# Nanobody mutations against a MarR-type protein

The target is an HTH marR-type domain-containing protein from Oscillospiraceae.

Target sequence: MTTIQEFNQIDGRISSLYHAAALKMGLSDSEFRILYTLAVNAPGYLQSALREATGMGRSTVNSALKKLEREGILTLSPGSGRHTCVSLTAQGHRLAERTVCRLIRLEDRIYAGWTAEEQALLLRLNRDFTEKLEAIVASL

Starting nanobody, numbered sequentially along the chain: QVQLVESGGGLVQPRGSLRLSCAASGFTFHLYDMSWYRQAPGKEREMVSTIGWFDGETNYSDSVKGRFTISRDNAKNTVYLHMNSLKPEDTAVYYCNARNEFMSPWGQGTQVTVSS

In silico complex, binder last:
Amino acid sequence: MTTIQEFNQIDGRISSLYHAAALKMGLSDSEFRILYTLAVNAPGYLQSALREATGMGRSTVNSALKKLEREGILTLSPGSGRHTCVSLTAQGHRLAERTVCRLIRLEDRIYAGWTAEEQALLLRLNRDFTEKLEAIVASL
Amino acid sequence: QVQLVESGGGLVQPRGSLRLSCAASGFTFHLYDMSWYRQAPGKEREMVSTIGWFDGETNYSDSVKGRFTISRDNAKNTVYLHMNSLKPEDTAVYYCNARNEFMSPWGQGTQVTVSS
């Protein structure tokens, strides 16, 4: 098995584990990704930044945000200029606290077991792969 | 690597003021309770102040209540201790602590000395 073949198997397994985590938390994948992203960032998050951070398409993000707003989990409000701000409600903060926030703190412990050099190498190699893959995809 | 780095300590006269800072990295700062502790020579480390991650609730030891103020800036991953009306008995090494149900990392400490 080549390095890239093994990496792809690991990546697929990680994706399956996060899907399983979302199911155990009673969340759709979209809800999980949005809550997770809001929880890892400071309050008052721009909707455009949320699209970038999650990697979700515009219509997918908009549909998920509308559903979560309807359920009382978050609010959408005008930001500076034409931007939209996404904020968790009190109900949303409690949901995040018992779900994604606990997971994030467990993930912090995983990374705390690695050296700073290992973490930096992980980020450098993944950034490089991503940038090159973007160029390949663009030329398809 | 989890890091907490305190700064702002020093030598100050009684009734003076200092602001301590603690810069955090390597963990999701805004999901941790933050605290200041202190340890004077020959004494046990004692809690000075805490600030909660979820609700921002603050608590102070009786010896510092009304004189010290804890605050946090989640955008800068930094917690502060504003110390006013300093007394010689506030002389200690001040430590920053982050805590959740899984980890409780500590900083290296910064010396505060109050002398006439």

Nothing here is measured in a lab: structures and outcomes alike are computed predictions.

1. Carrying W53→F/N100→S, the nanobody forms a complex predicted to be more stable than the starting one. In its CDR2 loop, W53 lies against target E97 and C101, while the smaller F53 keeps only E97. In CDR3, serine draws back from target R105, and binder Y32 now rests against target R105 and D108. Smaller side chains may let the loops settle better, but we cannot credit either mutation alone. This variant becomes our working design.

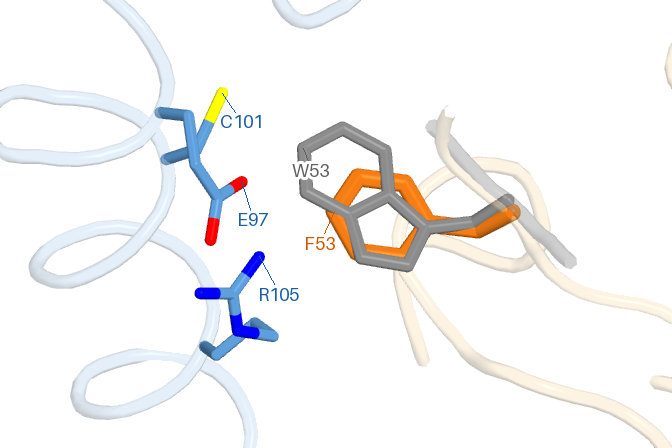
W53→F near target E97, C101 and R105, with the old side chain in gray, the new one in orange and target residues in blue. Here and below, any dashes link polar atoms that lie close in one sampled model; some don't hold up in repeat predictions, and the text doesn't count them.

2. Relative to the working design, F102→H is predicted to disfavor complex formation. This CDR3 phenylalanine spreads across target R102, R105, L106 and R109, whereas histidine reaches only L106. Binder L31 also loses touch with target R105. Arginines have greasy stems beneath their charged tips, which probably suit a phenyl ring better than a small polar one. We keep F102.

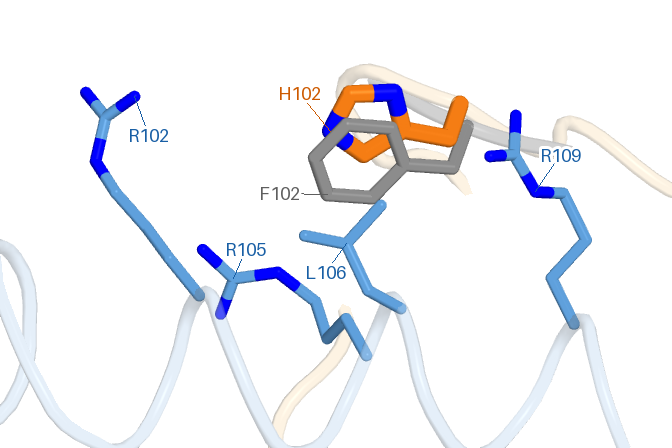
F102→H among target R102, R105, L106 and R109.

3. The H30→Y/Y32→I variant is expected to bind far less tightly than the working design. In CDR1, H30 hydrogen-bonds to the backbone of target A39, and Y32 to target D108. The variant has no reliable placement, so its contacts are unknown. Isoleucine cannot replace the tyrosine's hydrogen bond, though the larger ring at position 30 could also be responsible.

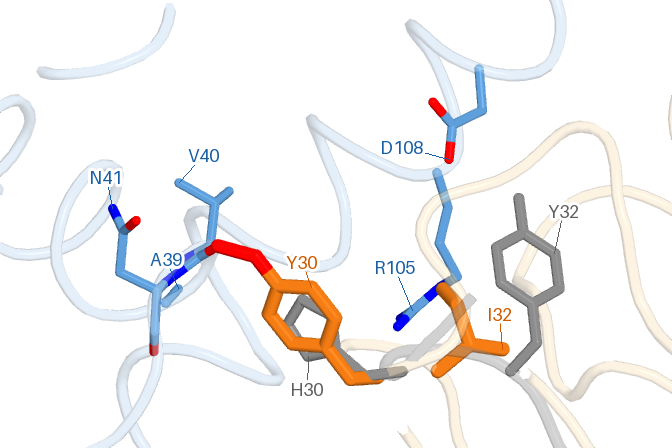
H30→Y/Y32→I with target A39, V40, N41, R105 and D108.

4. Modeling suggests that, upon T28→I/L31→R, the binder loses much of its affinity. In CDR1, T28 hydrogen-bonds to target D108 through both backbone and side chain, and L31 nestles among target C101, I104 and R105. The new arrangement is uncertain, but removing a hydroxyl and placing a positive charge beside target R105 are both plausible costs.

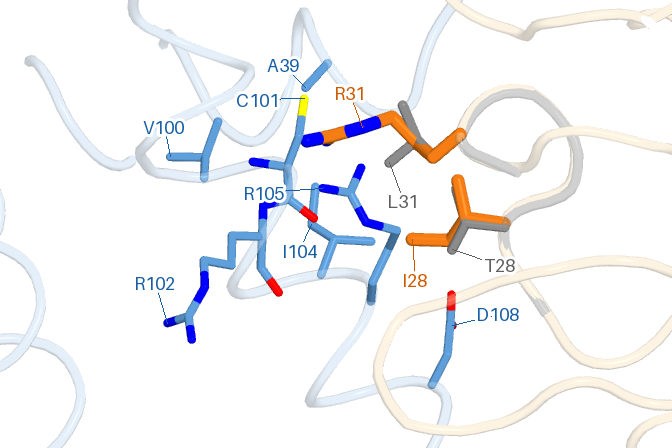
T28→I/L31→R, laid onto the earlier pose, with target C101, I104, R105 and D108.

5. The prediction for H30→N/F53→Y is a probable wash. Binder N30 gives up the hydrogen bond to target A39 and only grazes that patch, while Y53 in CDR2 gains hydrogen bonds to target E97 and R105. Binder Q1 also picks up a backbone hydrogen bond with target W114. Gains and losses may cancel, and the working design remains variant 1.

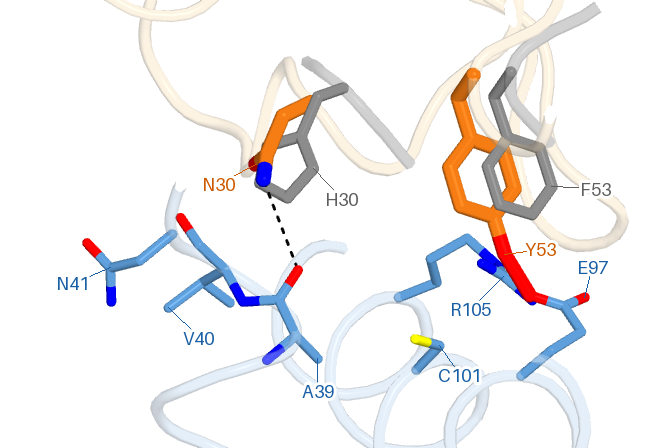
H30→N/F53→Y with target A39, V40, E97 and R105.

6. With F27→H/Y32→G, the modeled complex appears far less stable than that of the working design. Both original CDR1 rings lean on target D108, and binder Y32 also hydrogen-bonds to it. We have no trustworthy structure for the variant, but glycine removes an entire side chain and may loosen the loop as well.

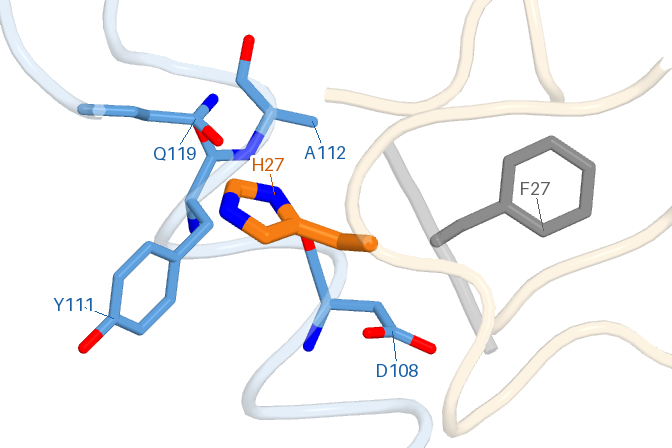
F27→H, laid onto the earlier pose, near target D108, Y111, A112 and Q119.

7. Compared with the working design, T28→S/S100→D is predicted to strongly disfavor binding. Serine keeps the hydroxyl that binder T28 offers target D108, and an aspartate in CDR3 might have paired with nearby target R105. The old contacts do not explain this result, and the new ones cannot be assigned.

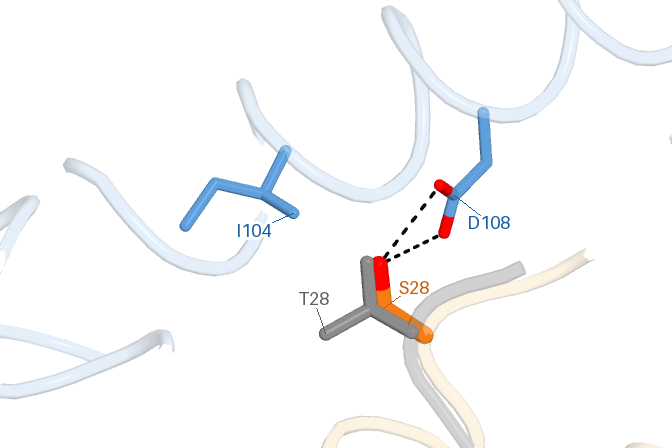
T28→S beside target I104 and D108.

8. Taken alone, F27→N is expected to make binding far weaker than in the working design. The ring that rests on target D108 gives way to a small amide, and the nanobody no longer finds a convincing position. This single mutation shows that F27 matters to the prediction, perhaps because it also supports the shape of CDR1.

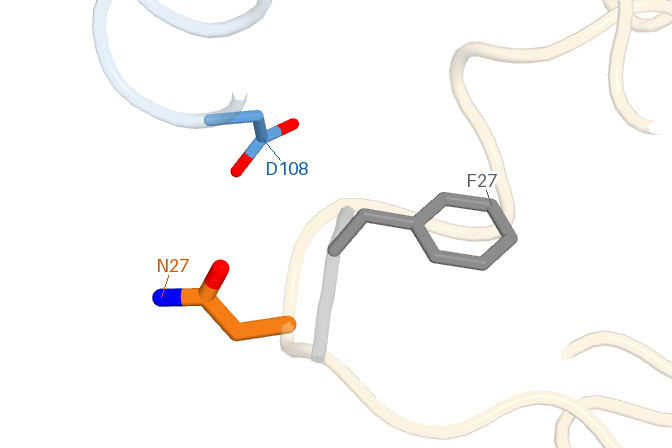
F27→N, overlaid on the earlier pose, beside target D108.

9. Upon E101→W/F102→Y, the binder suffers a large loss of modeled affinity. In CDR3, E101 forms a salt bridge with target R105, and F102 covers target L106 and the surrounding arginines. Tryptophan cannot make that bridge, and both replacements add bulk. With the new geometry unresolved, either could be the cause.

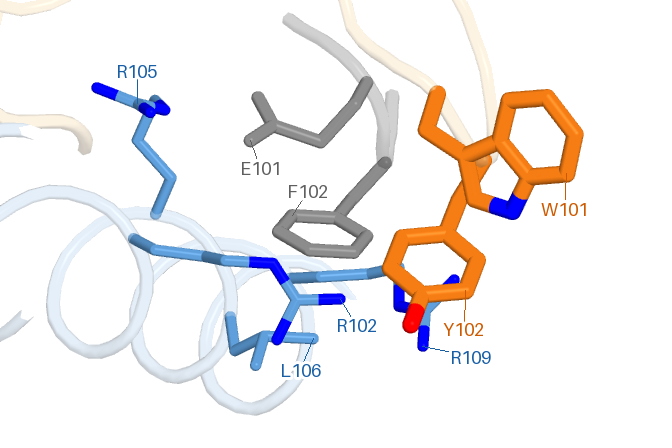
E101→W/F102→Y, overlaid on the earlier pose, with target R102, R105, L106 and R109.

10. For H30→G/F102→M, the prediction is a severe impairment. Glycine removes the side chain that reaches target A39 and V40, while methionine puts a flexible chain where a flat ring meets target L106 and the arginines. Separate footholds may weaken together, although the variant's placement is too uncertain to tell.

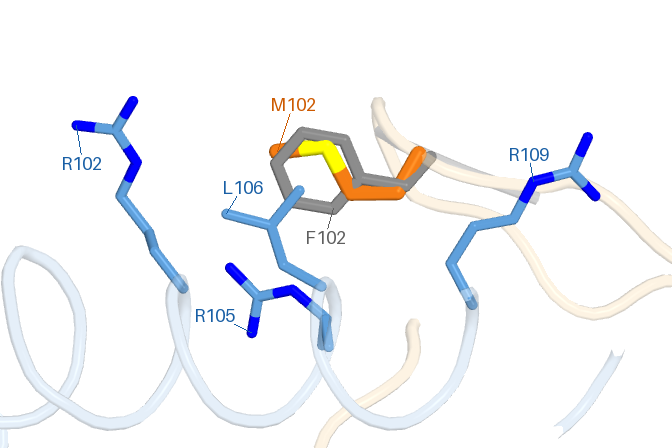
F102→M among target R102, R105, L106 and R109.

11. Carrying T28→E/L31→F, the complex is computed to be far less stable than with the working design. Glutamate brings a negative charge to where threonine donates a hydrogen bond to target D108. Phenylalanine may overfill the leucine's niche among target C101, I104 and R105. Repulsion and crowding remain inferences, as no dependable structure emerges.

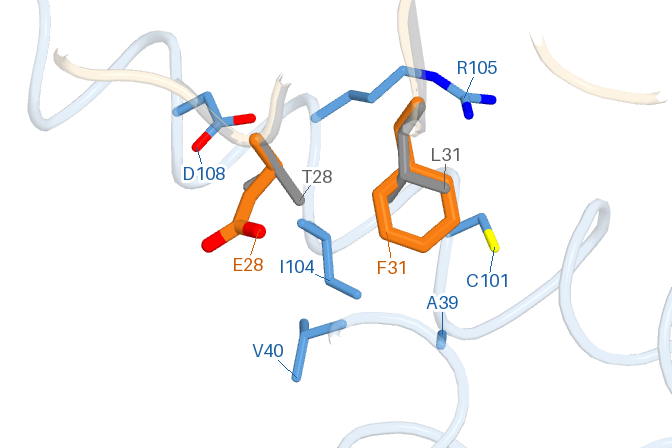
T28→E/L31→F, laid onto the earlier pose, with target C101, I104, R105 and D108.

12. Relative to the working design, F54→S is predicted to favor complex formation. The CDR2 ring lies against target H93, whereas serine hydrogen-bonds to target E97. A small hydroxyl donor seems to suit this acidic neighbor well enough to repay the lost ring contact. We carry S54 forward in the new working design.

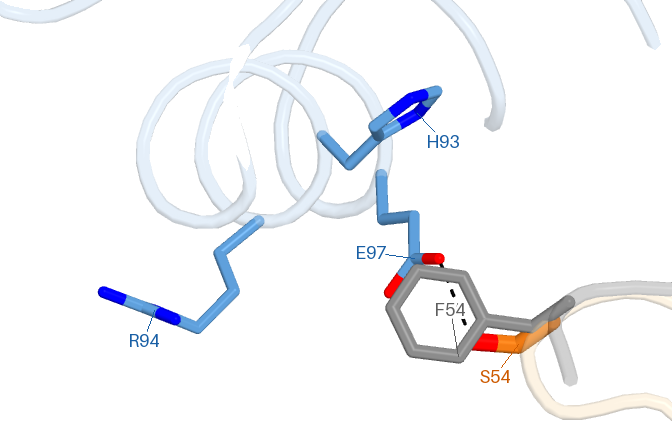
F54→S near target H93, R94 and E97.

13. The L31→P/S54→F variant is expected to bind far less tightly than the working design. Restoring F54 gives up the hydrogen bond to target E97 and undoes the previous gain, so the further loss points to proline. Binder L31 now makes a backbone hydrogen bond to target R105 besides filling its niche. Proline may disturb both, though we lack a reliable structure to check.

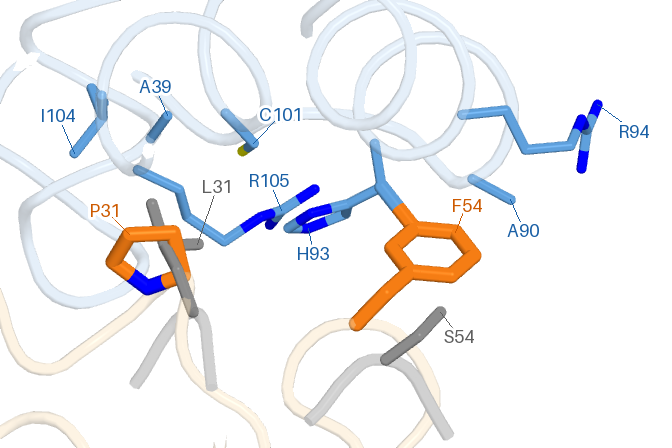
L31→P/S54→F with target H93, C101, I104 and R105.

14. Modeling suggests that H30→T/M103→L costs the binder a great deal of affinity. Binder T30 only brushes target A39 and V40, without histidine's hydrogen bond. In CDR3, L103 stays on target D108 but trades methionine's contact with target R109 for A112. Both replacements may lack the necessary reach, and a new contact between binder T28 and target V40 does not rescue them.

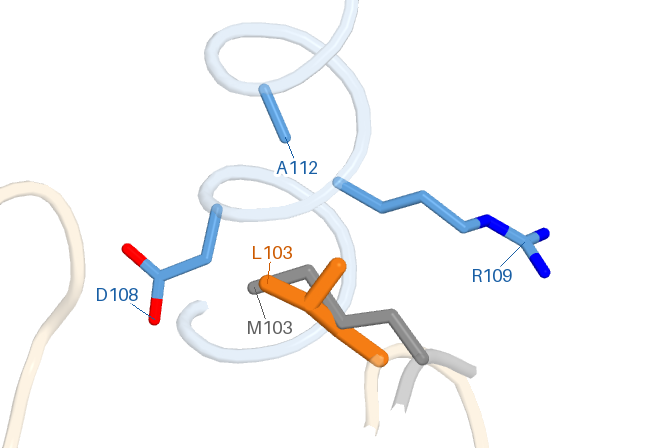
M103→L near target D108, R109 and A112.

15. For F53→D/S100→Y, the computed verdict is a major impairment. Binder F53 now only skims target E97 and R105, while binder S100 sits against that arginine. Aspartate could repel target E97, and tyrosine could crowd the serine's space, but the variant cannot be placed well enough to decide.

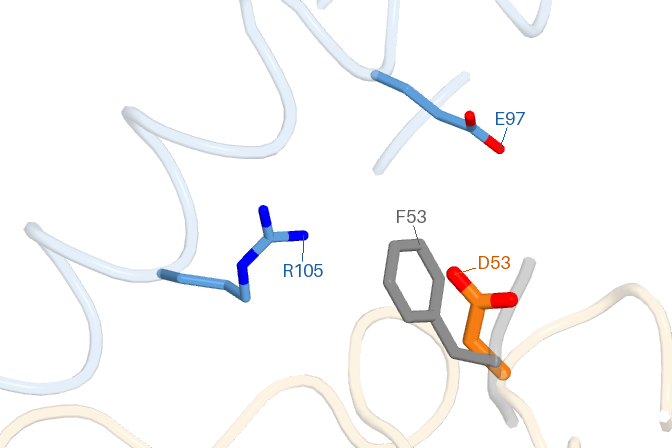
F53→D, overlaid on the earlier pose, with target E97 and R105.

16. With L31→N/F53→N, the predicted complex is much less stable than that of the working design. Both hydrophobic side chains become amides, and the resulting contacts are unclear. Losing the leucine's fit against target C101 and I104 is a likely cost, although position 53 may contribute too.

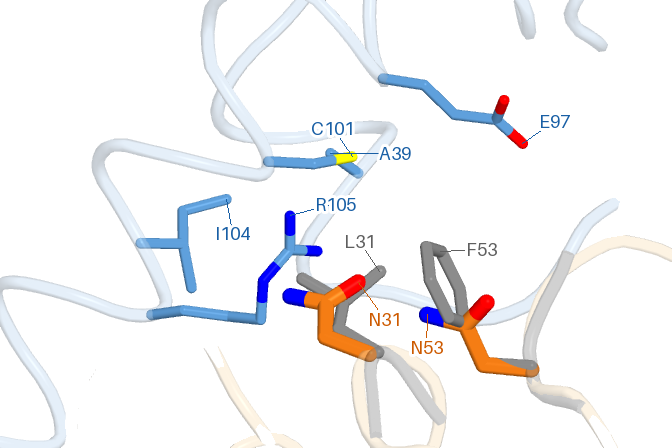
L31→N/F53→N, laid onto the earlier pose, with target E97, C101, I104 and R105.

17. Against the working design, F53→S/F102→N is predicted to sharply disfavor complex formation. Small polar groups replace the rings near target E97 and over target L106, leaving no well-defined binding position. This fits the loss seen at binder position 102 in variant 2, without isolating it.

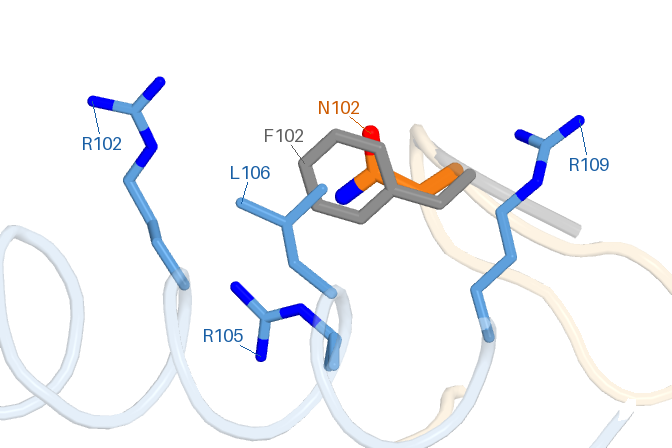
F102→N among target R102, R105, L106 and R109.

18. The T28→H/S54→F variant is expected to bind more tightly than the working design. Binder H28 preserves the hydrogen bonds to target D108 and the contact with I104, and also lies against target V40 and D108. Binder F54 exchanges the hydrogen bond to target E97 for ring contacts with H93 and E97. Since restoring F54 alone would return us to variant 1, the gain appears to come from histidine. We keep both mutations.

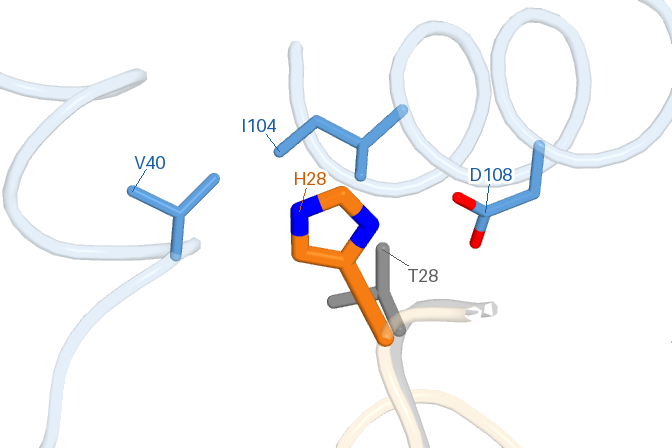
T28→H with target V40, I104 and D108.

Variant 18 is the best design overall, carrying T28→H/W53→F/N100→S relative to the start. It is predicted to bind far better than the starting nanobody, with moderate confidence in the modeled interface.

Final sequence: QVQLVESGGGLVQPRGSLRLSCAASGFHFHLYDMSWYRQAPGKEREMVSTIGFFDGETNYSDSVKGRFTISRDNAKNTVYLHMNSLKPEDTAVYYCNARSEFMSPWGQGTQVTVSS

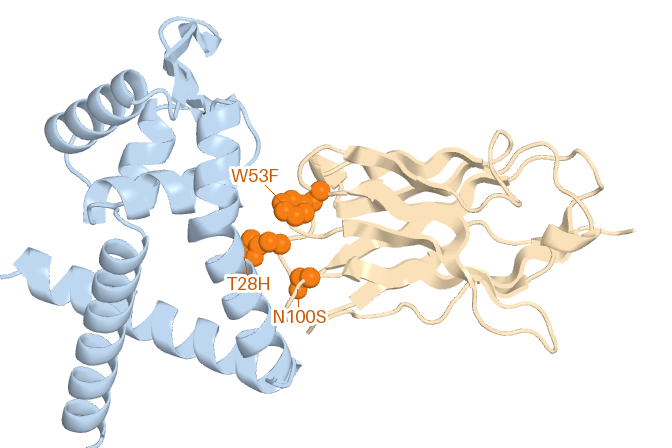
The whole final complex, with the target in pale blue, the binder in pale orange and side chains that differ from the start as orange spheres.

So what does this target want from a binder? The predictions favor a CDR1 gathered around target D108, with a ring at binder position 27 and hydrogen-bond donors at 28 and 32, preferably histidine and tyrosine. Binder H30 reaches the backbone of target A39, and binder L31 supplies a medium-sized hydrophobic side chain against target C101, I104 and R105.

Along the target's arginine-rich helix, they favor a CDR3 with a small S100, an acidic E101 pairing with target R102 and R105, a nonpolar ring at 102, and a long M103 reaching target R109. CDR2 seems more tolerant: the best design has phenylalanine at 53 and 54, but serine helps at 54 alongside T28 and remains untested with H28.

The predictions argue most directly against small polar replacements for binder F27 and F102. More tentatively, since the evidence comes from paired mutations, they discourage replacing binder L31 or Y32, putting acids beside target D108 or E97, and adding bulk at binder positions 100 and 101.